# Nanobody edits against a DUF4224 domain-containing protein from Castellaniella

Target sequence: MPETGILLTRAQLEELTGTKQPARMADWLEQRHWVYEPATRRGEIPRVSRQHFEARMSGKSNTPRRNGPRLDFLTAR

Starting nanobody, numbered sequentially along the chain: QVQLVETGGGLVQAGGSLRLSCAASGNLSRILAMGWFRQAPGKQRELVAAILLTTTTVYADSVKGRFTISRDNTKGSVYLQMNSLKPEDTAVYYCAAISRDSLDFEYQYWGRGTQVTVSS

Folding the sequences together gives this model.
């Protein structure tokens, strides 16, 4: 079950970011200050935790502050 | 721009059911999530249920097993079937949506809300 894994699937990242290119996925995530692990090998997708994805998409007031970090979401770095 | 209009609220006895509808119009092609939030008097607005991307659904723990969110992609409508209602479900229910274009990545489109009141 792709949606039950620890990480988002490629299909989910494609839908979220609007691109199939891993480098462009990472750019999309970076521009929006998502927490993710960069790929370590060519062709790999960035690693986004499902828990972080669900928190960001659910509006739990986890939006990063512009003037400093907010650490009230679950697994912020 | 996206506009959201909720219908289906009302007064119902505990144990009863209601079905909320959210009609969406405008440019829906870039919407990444749609869902329902609720706010009871004196409380913060909280997520009830949402459809994230095409297939992922999430629910607040307090409504799991009782509420079901669904979407009609042809009409751009989202529905919340609420069964086994409890007085604690009393709140204004809001339909909301996130676009892929949001840099703040917050729900940016909101309906005006519909009142749900559950009598004991």
């Amino acid at each position: 079950m792709p949606e039950t894994g620890i990480l988002l699937t490629r299909a989910q990242l494609e839908e979220l970011t609007g691109t199939k290119q891993p480098a462009r996925m990472a750019d999309w995530l970076e521009q929006r200050h998502w927490v993710y692990e960069p790929a370590t090998r060519r062709g790999e997708i960035p690693r986004v935790s499902r828990q972080h994805f669900e928190a960001r998409m659910s509006g739990k007031s986890n939006t990063p502050r512009r003037n400093g970090p907010r650490l009230d979401f679950l697994t912020a770095r | 721009q996206v506009q959201l209009v909720e219908t289906g609220g009302g007064l119902v006895q505990a144990g009863g059911s209601l079905r909320l509808s959210c009609a969406a119009s405008g440019n829906l092609s870039r919407i990444l999530a749609m869902g329902w939030f609720r706010q009871a008097p004196g409380k913060q607005r909280e997520l009830v249920a949402a459809i994230l991307l095409t297939t992922t659904t999430v629910y607040a723990d307090s409504v799991k097993g009782r509420f079901t969110i669904s979407r009609d992609n042809t009409k751009g409508s989202v529905y919340l079937q609420m069964n086994s209602l409890k007085p604690e479900d009393t709140a204004v229910y809001y339909c909301a949506a996130i676009s892929r274009d949001s840099l703040d990545f917050e729900y940016q489109y909101w309906g005006r809300g519909t009142q749900v009141t559950v009598s004991s």

Every structure and effect reported here was computed rather than measured.

## CDR2 and CDR3 side chains

The first variant combined L52Q in CDR2 with Y107N in CDR3, and its predicted affinity declined from that of the parent (the best design so far, here the starting nanobody). In the parent, binder L52 lay against target F53, E54 and M57, while binder Y107 hydrogen-bonded to the backbone of target M57. The variant could not be placed reliably on the target. Two small polar amides may have suited this largely hydrophobic surface poorly, but their effects could not be separated. Both edits were dropped.

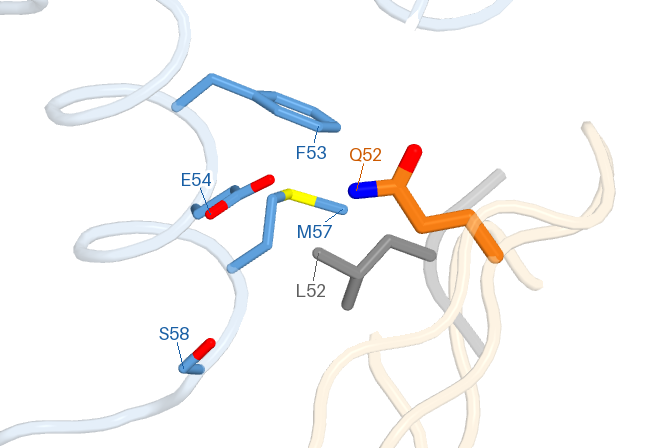
L52Q laid onto the parent's pose near target F53, E54, M57 and S58, with the old side chain gray, the new one orange and target residues blue. The close-ups each come from a single predicted structure, whose polar contacts are dashed; the text counts only contacts that most of the models share.

Making R100N in CDR3 left predicted binding about where it was. The arginine had hydrogen-bonded to the backbone of target E15 and L16 and rested on target G18 and W28. Asparagine gave up those contacts and instead bonded through its own backbone to target R32. The long, charged side chain therefore seemed dispensable, though removing it brought no benefit, and the parent kept R100.

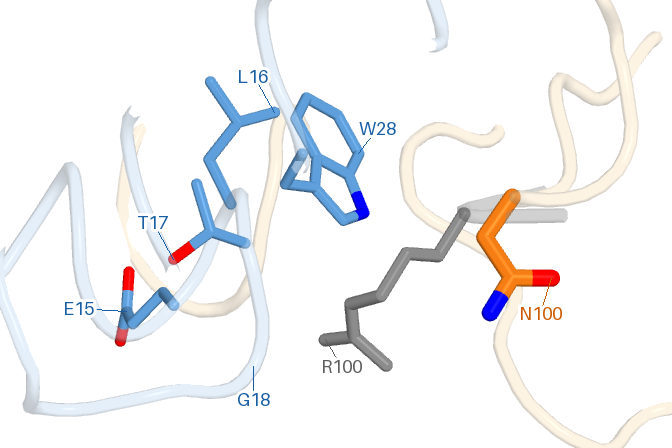
R100N with target E15, L16, T17, G18 and W28.

The Y107K variant was predicted to be a weaker binder than the parent. With lysine replacing the tyrosine that had bonded to the backbone of target M57, no dependable pose emerged. Lysine can also donate a hydrogen bond, but a flexible, charged chain was probably a poor substitute for a hydroxyl held in place by a rigid ring. The edit was not kept.

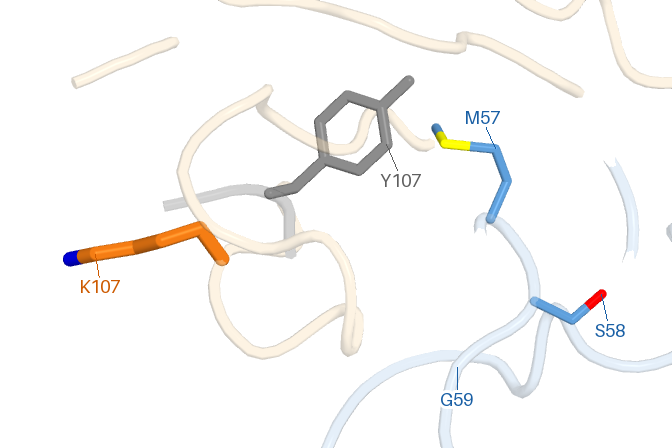
Y107K with target M57, S58 and G59.

## The CDR2 turn and the edge of CDR3

For T54R in CDR2, the predicted affinity showed a large improvement over the parent. Threonine had hydrogen-bonded to target E15 through both its backbone and its side chain, whereas arginine kept only the backbone bond. The pose also shifted. Binder L52 moved off target E54 and onto E15 and L16, and the framework residue F37 reached target S58. Binder L53 stopped packing against target Q12 and E15.

Although arginine near a glutamate suggests a salt bridge, none was seen. The gain more plausibly came from the reseating of the nanobody once threonine was gone. This variant became the parent.

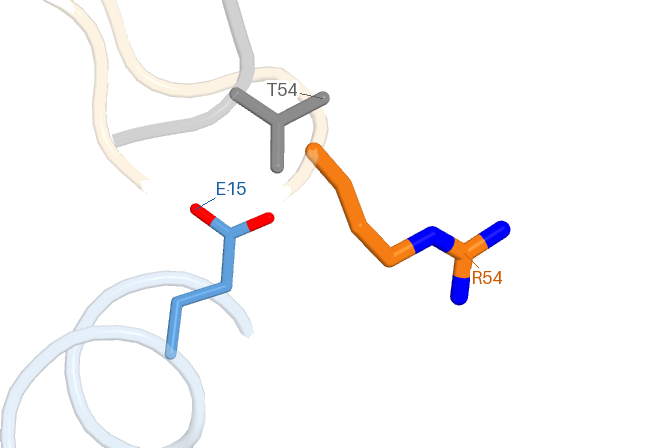
T54R with target E15.

Introducing Y107W sent predicted binding sharply down. Like tyrosine, tryptophan packed against target M57 and hydrogen-bonded to its backbone, so the differences lay elsewhere. Binder L53 regained contact with target E15, but binder F37 left target S58, and two backbone hydrogen bonds disappeared: binder T56 to target E15, and binder R100 to target R32. The bulkier ring may have preserved its own contacts by nudging the rest of the nanobody out of register. Y107 stayed.

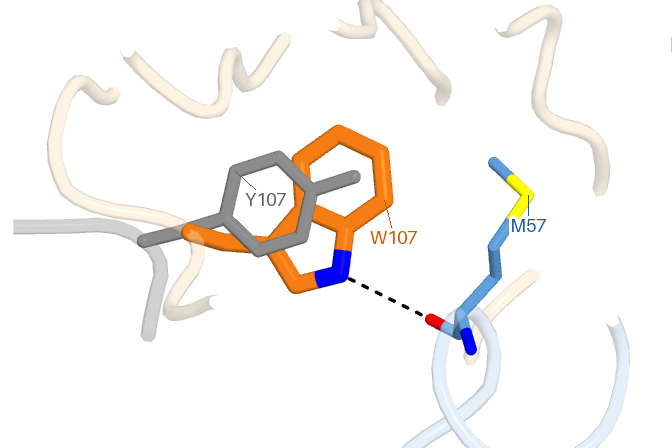
Y107W with target M57.

The T55G variant, edited in CDR2, was predicted to bind more strongly than the parent. Position 55 hydrogen-bonded to target E15 through its backbone both before and after, so that bond needed no side chain. Next to it, binder R54 now packed against the same glutamate. Glycine allows backbone angles that threonine disfavors and may have let the turn close more snugly around the carboxylate. T55G was carried forward.

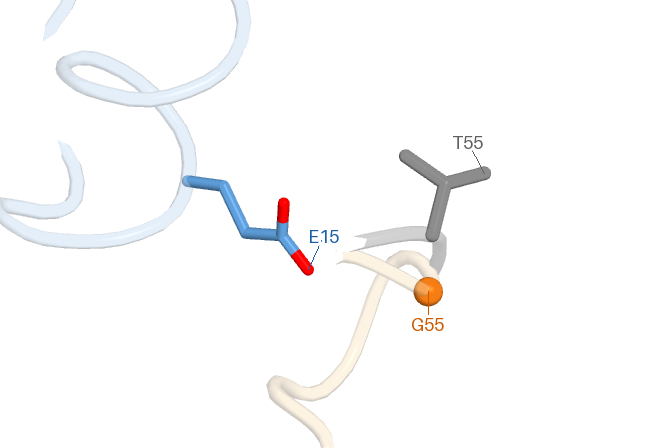
T55G with target E15.

## Around target M57

With A33V in CDR1 and T57A in CDR2, predicted affinity improved over the parent. Binder A33 had only grazed target M57, and the larger valine packed against it. Binder position 57 lost its backbone hydrogen bond to target R50 and had no lasting contact as alanine, while binder Y107 gained contact with target G59. Filling space beside a methionine with a small hydrophobic group was a plausible source of the gain, but neither edit was tested alone. Both entered the parent.

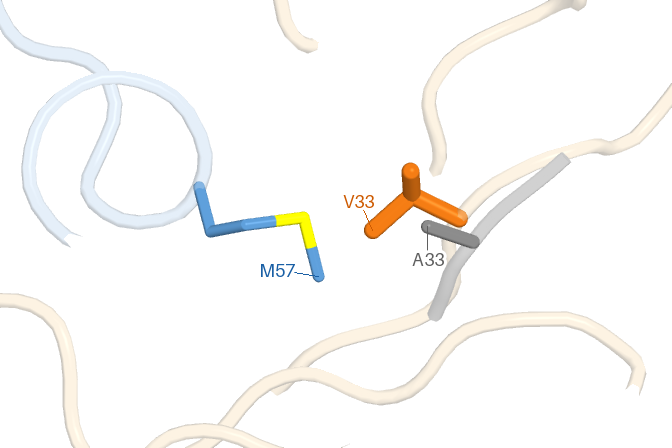
A33V with target M57.

When V58W in CDR2 was paired with Y107L, predicted binding fell steeply. Binder V58 had sat against target F53, E54 and M57, and binder Y107 had lain on target M57 and G59 while bonding to the M57 backbone. The variant gave no trustworthy pose. Tryptophan may have overfilled the space that valine occupied, and a leucine side chain cannot make tyrosine's hydrogen bond. Either could have been responsible, and neither edit was kept.

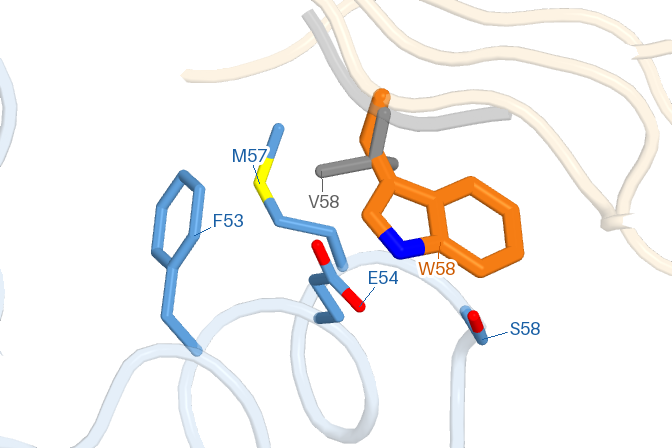
V58W laid onto the parent's pose near target F53, E54, M57 and S58.

The variant with G55S and Y107W was a weaker predicted binder than the parent. Serine preserved the backbone bond to target E15. Tryptophan still bonded to the backbone of target M57 but lacked tyrosine's packing on M57 and G59. Binder F37 again left target S58, although binder L47 reached target M57 and binder L103 reached target Q31. The earlier result for Y107W alone made tryptophan the likelier cause, leaving the effect of serine unresolved. The parent was unchanged.

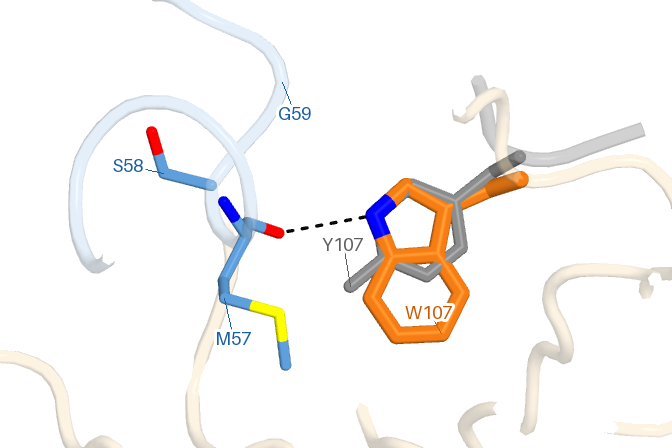
Y107W with target M57, S58 and G59.

For L52G together with Y107N, predicted affinity showed a large decline. Binder L52 had been touching target E15, L16, F53 and M57, spanning two helical segments, and glycine left no side chain to fill that space. Asparagine was probably too short to reproduce tyrosine's contacts with target M57 and G59. No reliable pose was found, so these explanations rested on the parent's structure, and the loss could not be divided between the edits. Both were discarded.

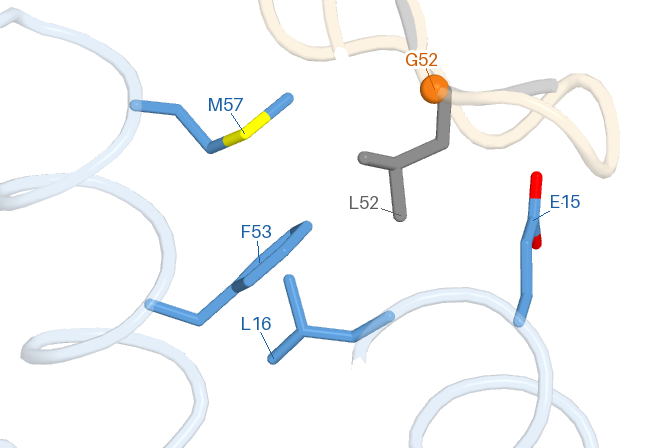
L52G laid onto the parent's pose near target E15, L16, F53 and M57.

## Beside the target's hydrophobic patch

Making I51W and R54N together in CDR2 lowered predicted binding substantially. Binder I51 had only brushed target M57, and tryptophan made no steady contact with the target. Asparagine retained arginine's backbone bond and packing with target E15, but binder T56 lost its backbone bond to that glutamate. These small changes did not fully explain the size of the drop. A bulky residue at the base of CDR2 might have distorted the loop, though I51W was not tested separately. Neither edit was retained.

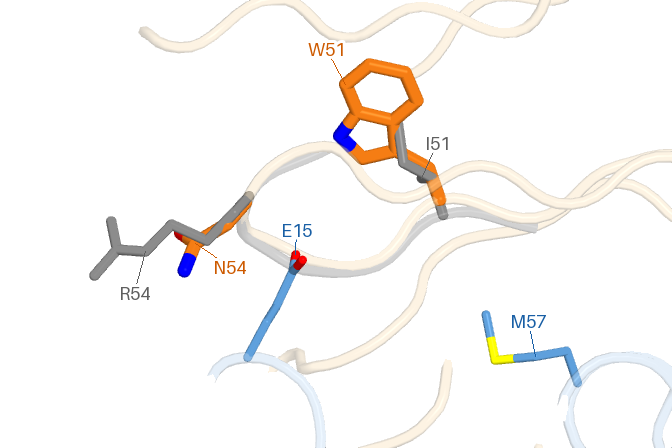
R54N and I51W with target E15 and M57.

The L32I variant, edited in CDR1, was about the same as the parent in predicted binding. Leucine had made only glancing contact with target E15, L16 and W28, and isoleucine touched L16 and W28 just as lightly. Exchanging similar hydrophobic side chains at such a marginal contact apparently mattered little. The parent kept L32.

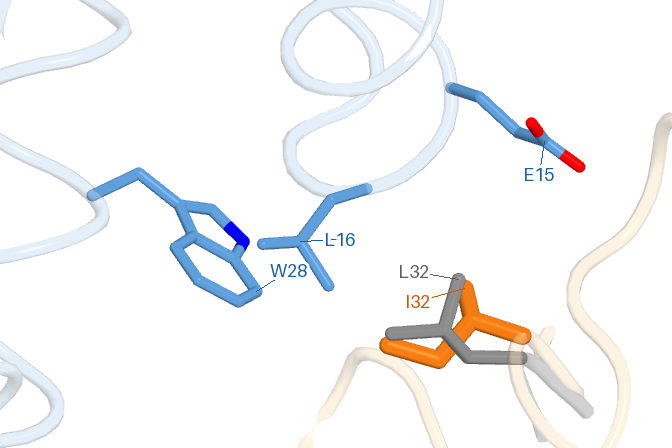
L32I with target E15, L16 and W28.

With L103E and F105I in CDR3, predicted affinity declined from the parent. Position 103 only skimmed target Q31 and R32 as either residue, and the glutamate formed no salt bridge with that arginine. Binder F105 had nestled among target L16, W28, W34, R56 and M57, whereas isoleucine reached only W28 and R32. Binder L52 also lost target M57, and binder Y107 lost target G59. The smaller, branched side chain probably could not fill the phenyl ring's place, although the added charge may have contributed. Both edits were dropped.

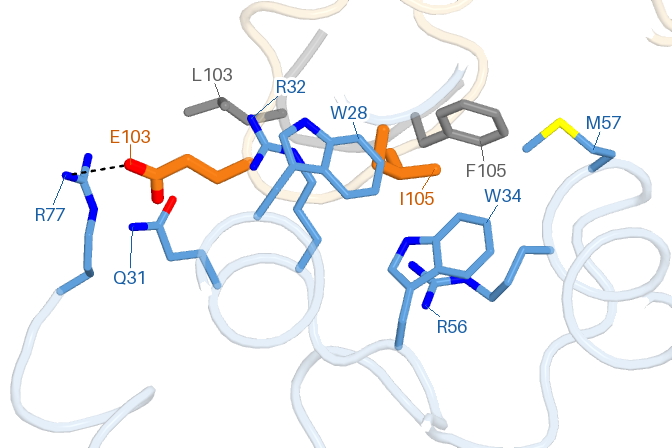
F105I and L103E with target W28, Q31, R32, W34, R56 and M57.

## Loop backbones at target E15 and R56

Introducing L53P in CDR2 and D104S in CDR3 raised predicted binding. Binder L53 had made a backbone hydrogen bond to target E15, and proline, which has no amide hydrogen, packed against that residue instead. Position 104 kept its backbone bond to target R56. Proline may have stiffened the CDR2 turn in a useful shape, and serine removed a charge that had formed no salt bridge with the target. The contacts did not show which edit helped, and both were carried forward.

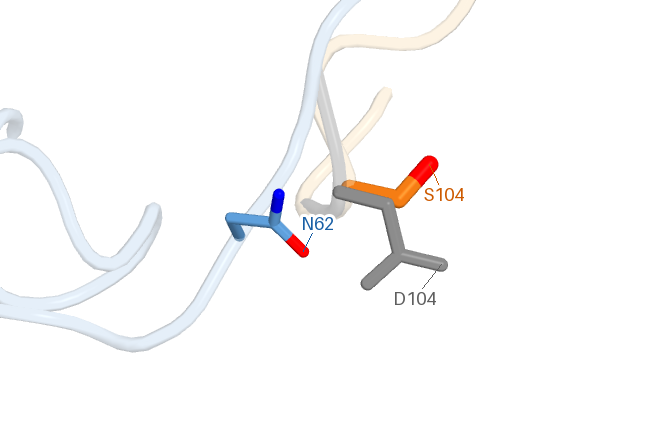
D104S with target N62.

The variant with R54G in CDR2 and I98R in CDR3 was predicted to bind more weakly than the parent. Glycine kept the backbone bond to target E15 but lost arginine's packing there and its hydrogen bond to the backbone of target A11. Binder I98 had made no steady contact, while the new arginine bonded to the backbone of target R56.

The surrounding contacts were rearranged. Binder S104 lost its bond to target R56, binder F105 left target L16 and gained K60 and S61, and binder P53 came off target E15. Binder A57 gained a backbone bond to target R50. The new arginine may have pulled CDR3 out of its seat, but this variant alone could not show that. It was not kept.

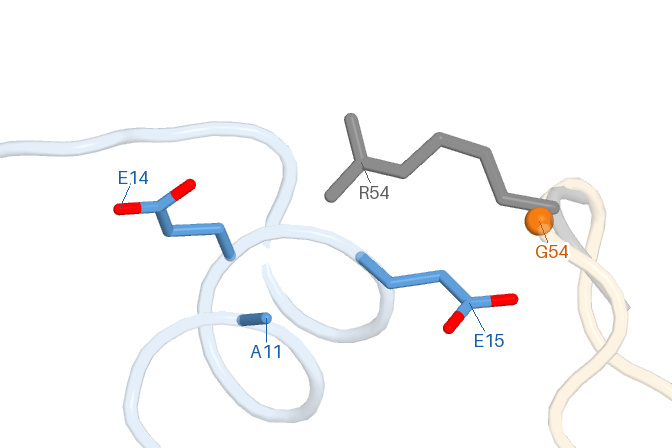
R54G with target A11, E14 and E15.

For R54G alone, predicted affinity showed no real departure from the parent. The backbone bond to target E15 survived, while the bond to target A11 and the packing of binder positions 53 and 54 on E15 were lost. Those contacts seemed to contribute little, which pointed to I98R, alone or in combination, as the cause of the preceding decline. The result also suggested that the earlier T54R gain owed more to replacing threonine than to arginine's charge. The parent kept R54.

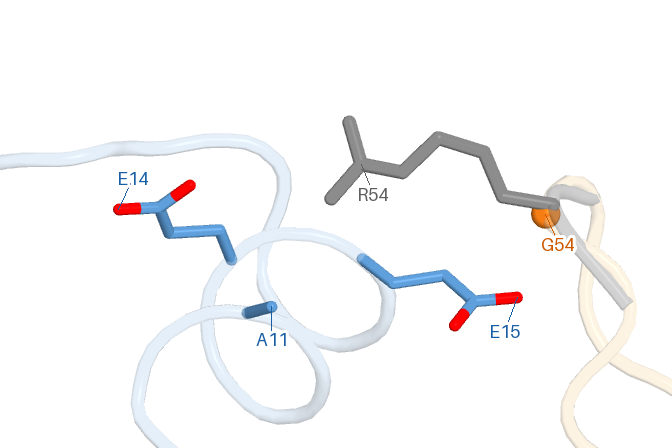
R54G as a single edit, with target A11, E14 and E15.

## The resulting interface

The best design carried A33V, L53P, T54R, T55G, T57A and D104S. It had a confidently modelled interface and was predicted to bind far better than the starting nanobody.

Its sequence: QVQLVETGGGLVQAGGSLRLSCAASGNLSRILVMGWFRQAPGKQRELVAAILPRGTAVYADSVKGRFTISRDNTKGSVYLQMNSLKPEDTAVYYCAAISRDSLSFEYQYWGRGTQVTVSS

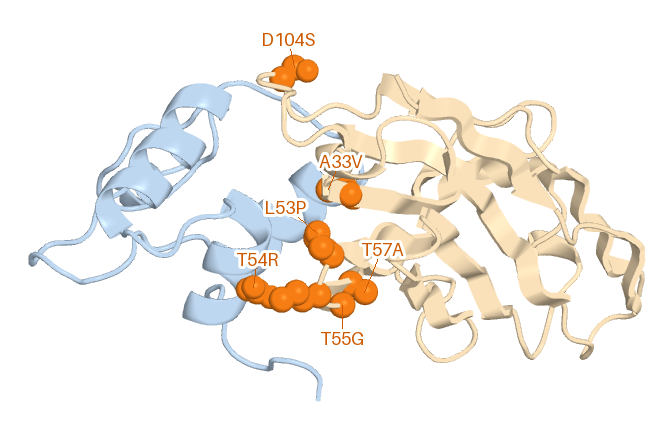
The whole final complex, with the target pale blue, the binder pale orange and side chains that differ from the start shown as orange spheres.

The predictions favored close-fitting hydrophobic side chains over the patch formed by target L16, W28, W34, F53 and M57. Binder L52 and F105 covered much of it, with valines at 33 and 58 also meeting target M57, and framework F37 and L47 resting on target S58. Most of this evidence came from paired edits. The clearest preference was for tyrosine at binder position 107, which both packed on target M57 and bonded to its backbone. Every variant that replaced it fared worse, including lysine and tryptophan as single edits.

The polar contacts relied largely on the binder's backbone. Positions 54 to 56 gripped target E15, helped by the T56 side chain, and the predictions favored glycine at 55 and either arginine or glycine at 54. Proline at 53 and serine at 104 were favored as a pair. In CDR3, the backbone at 100 and 102 bonded to target R32, and the backbone at 104 to target R56.

The predictions argued against replacing Y107 and, less directly, against shrinking L52 or F105, making position 52 polar, putting tryptophan at 51 or 58, and putting arginine at 98. They favored a binder that kept the hydrophobic patch filled and CDR2 seated on target E15.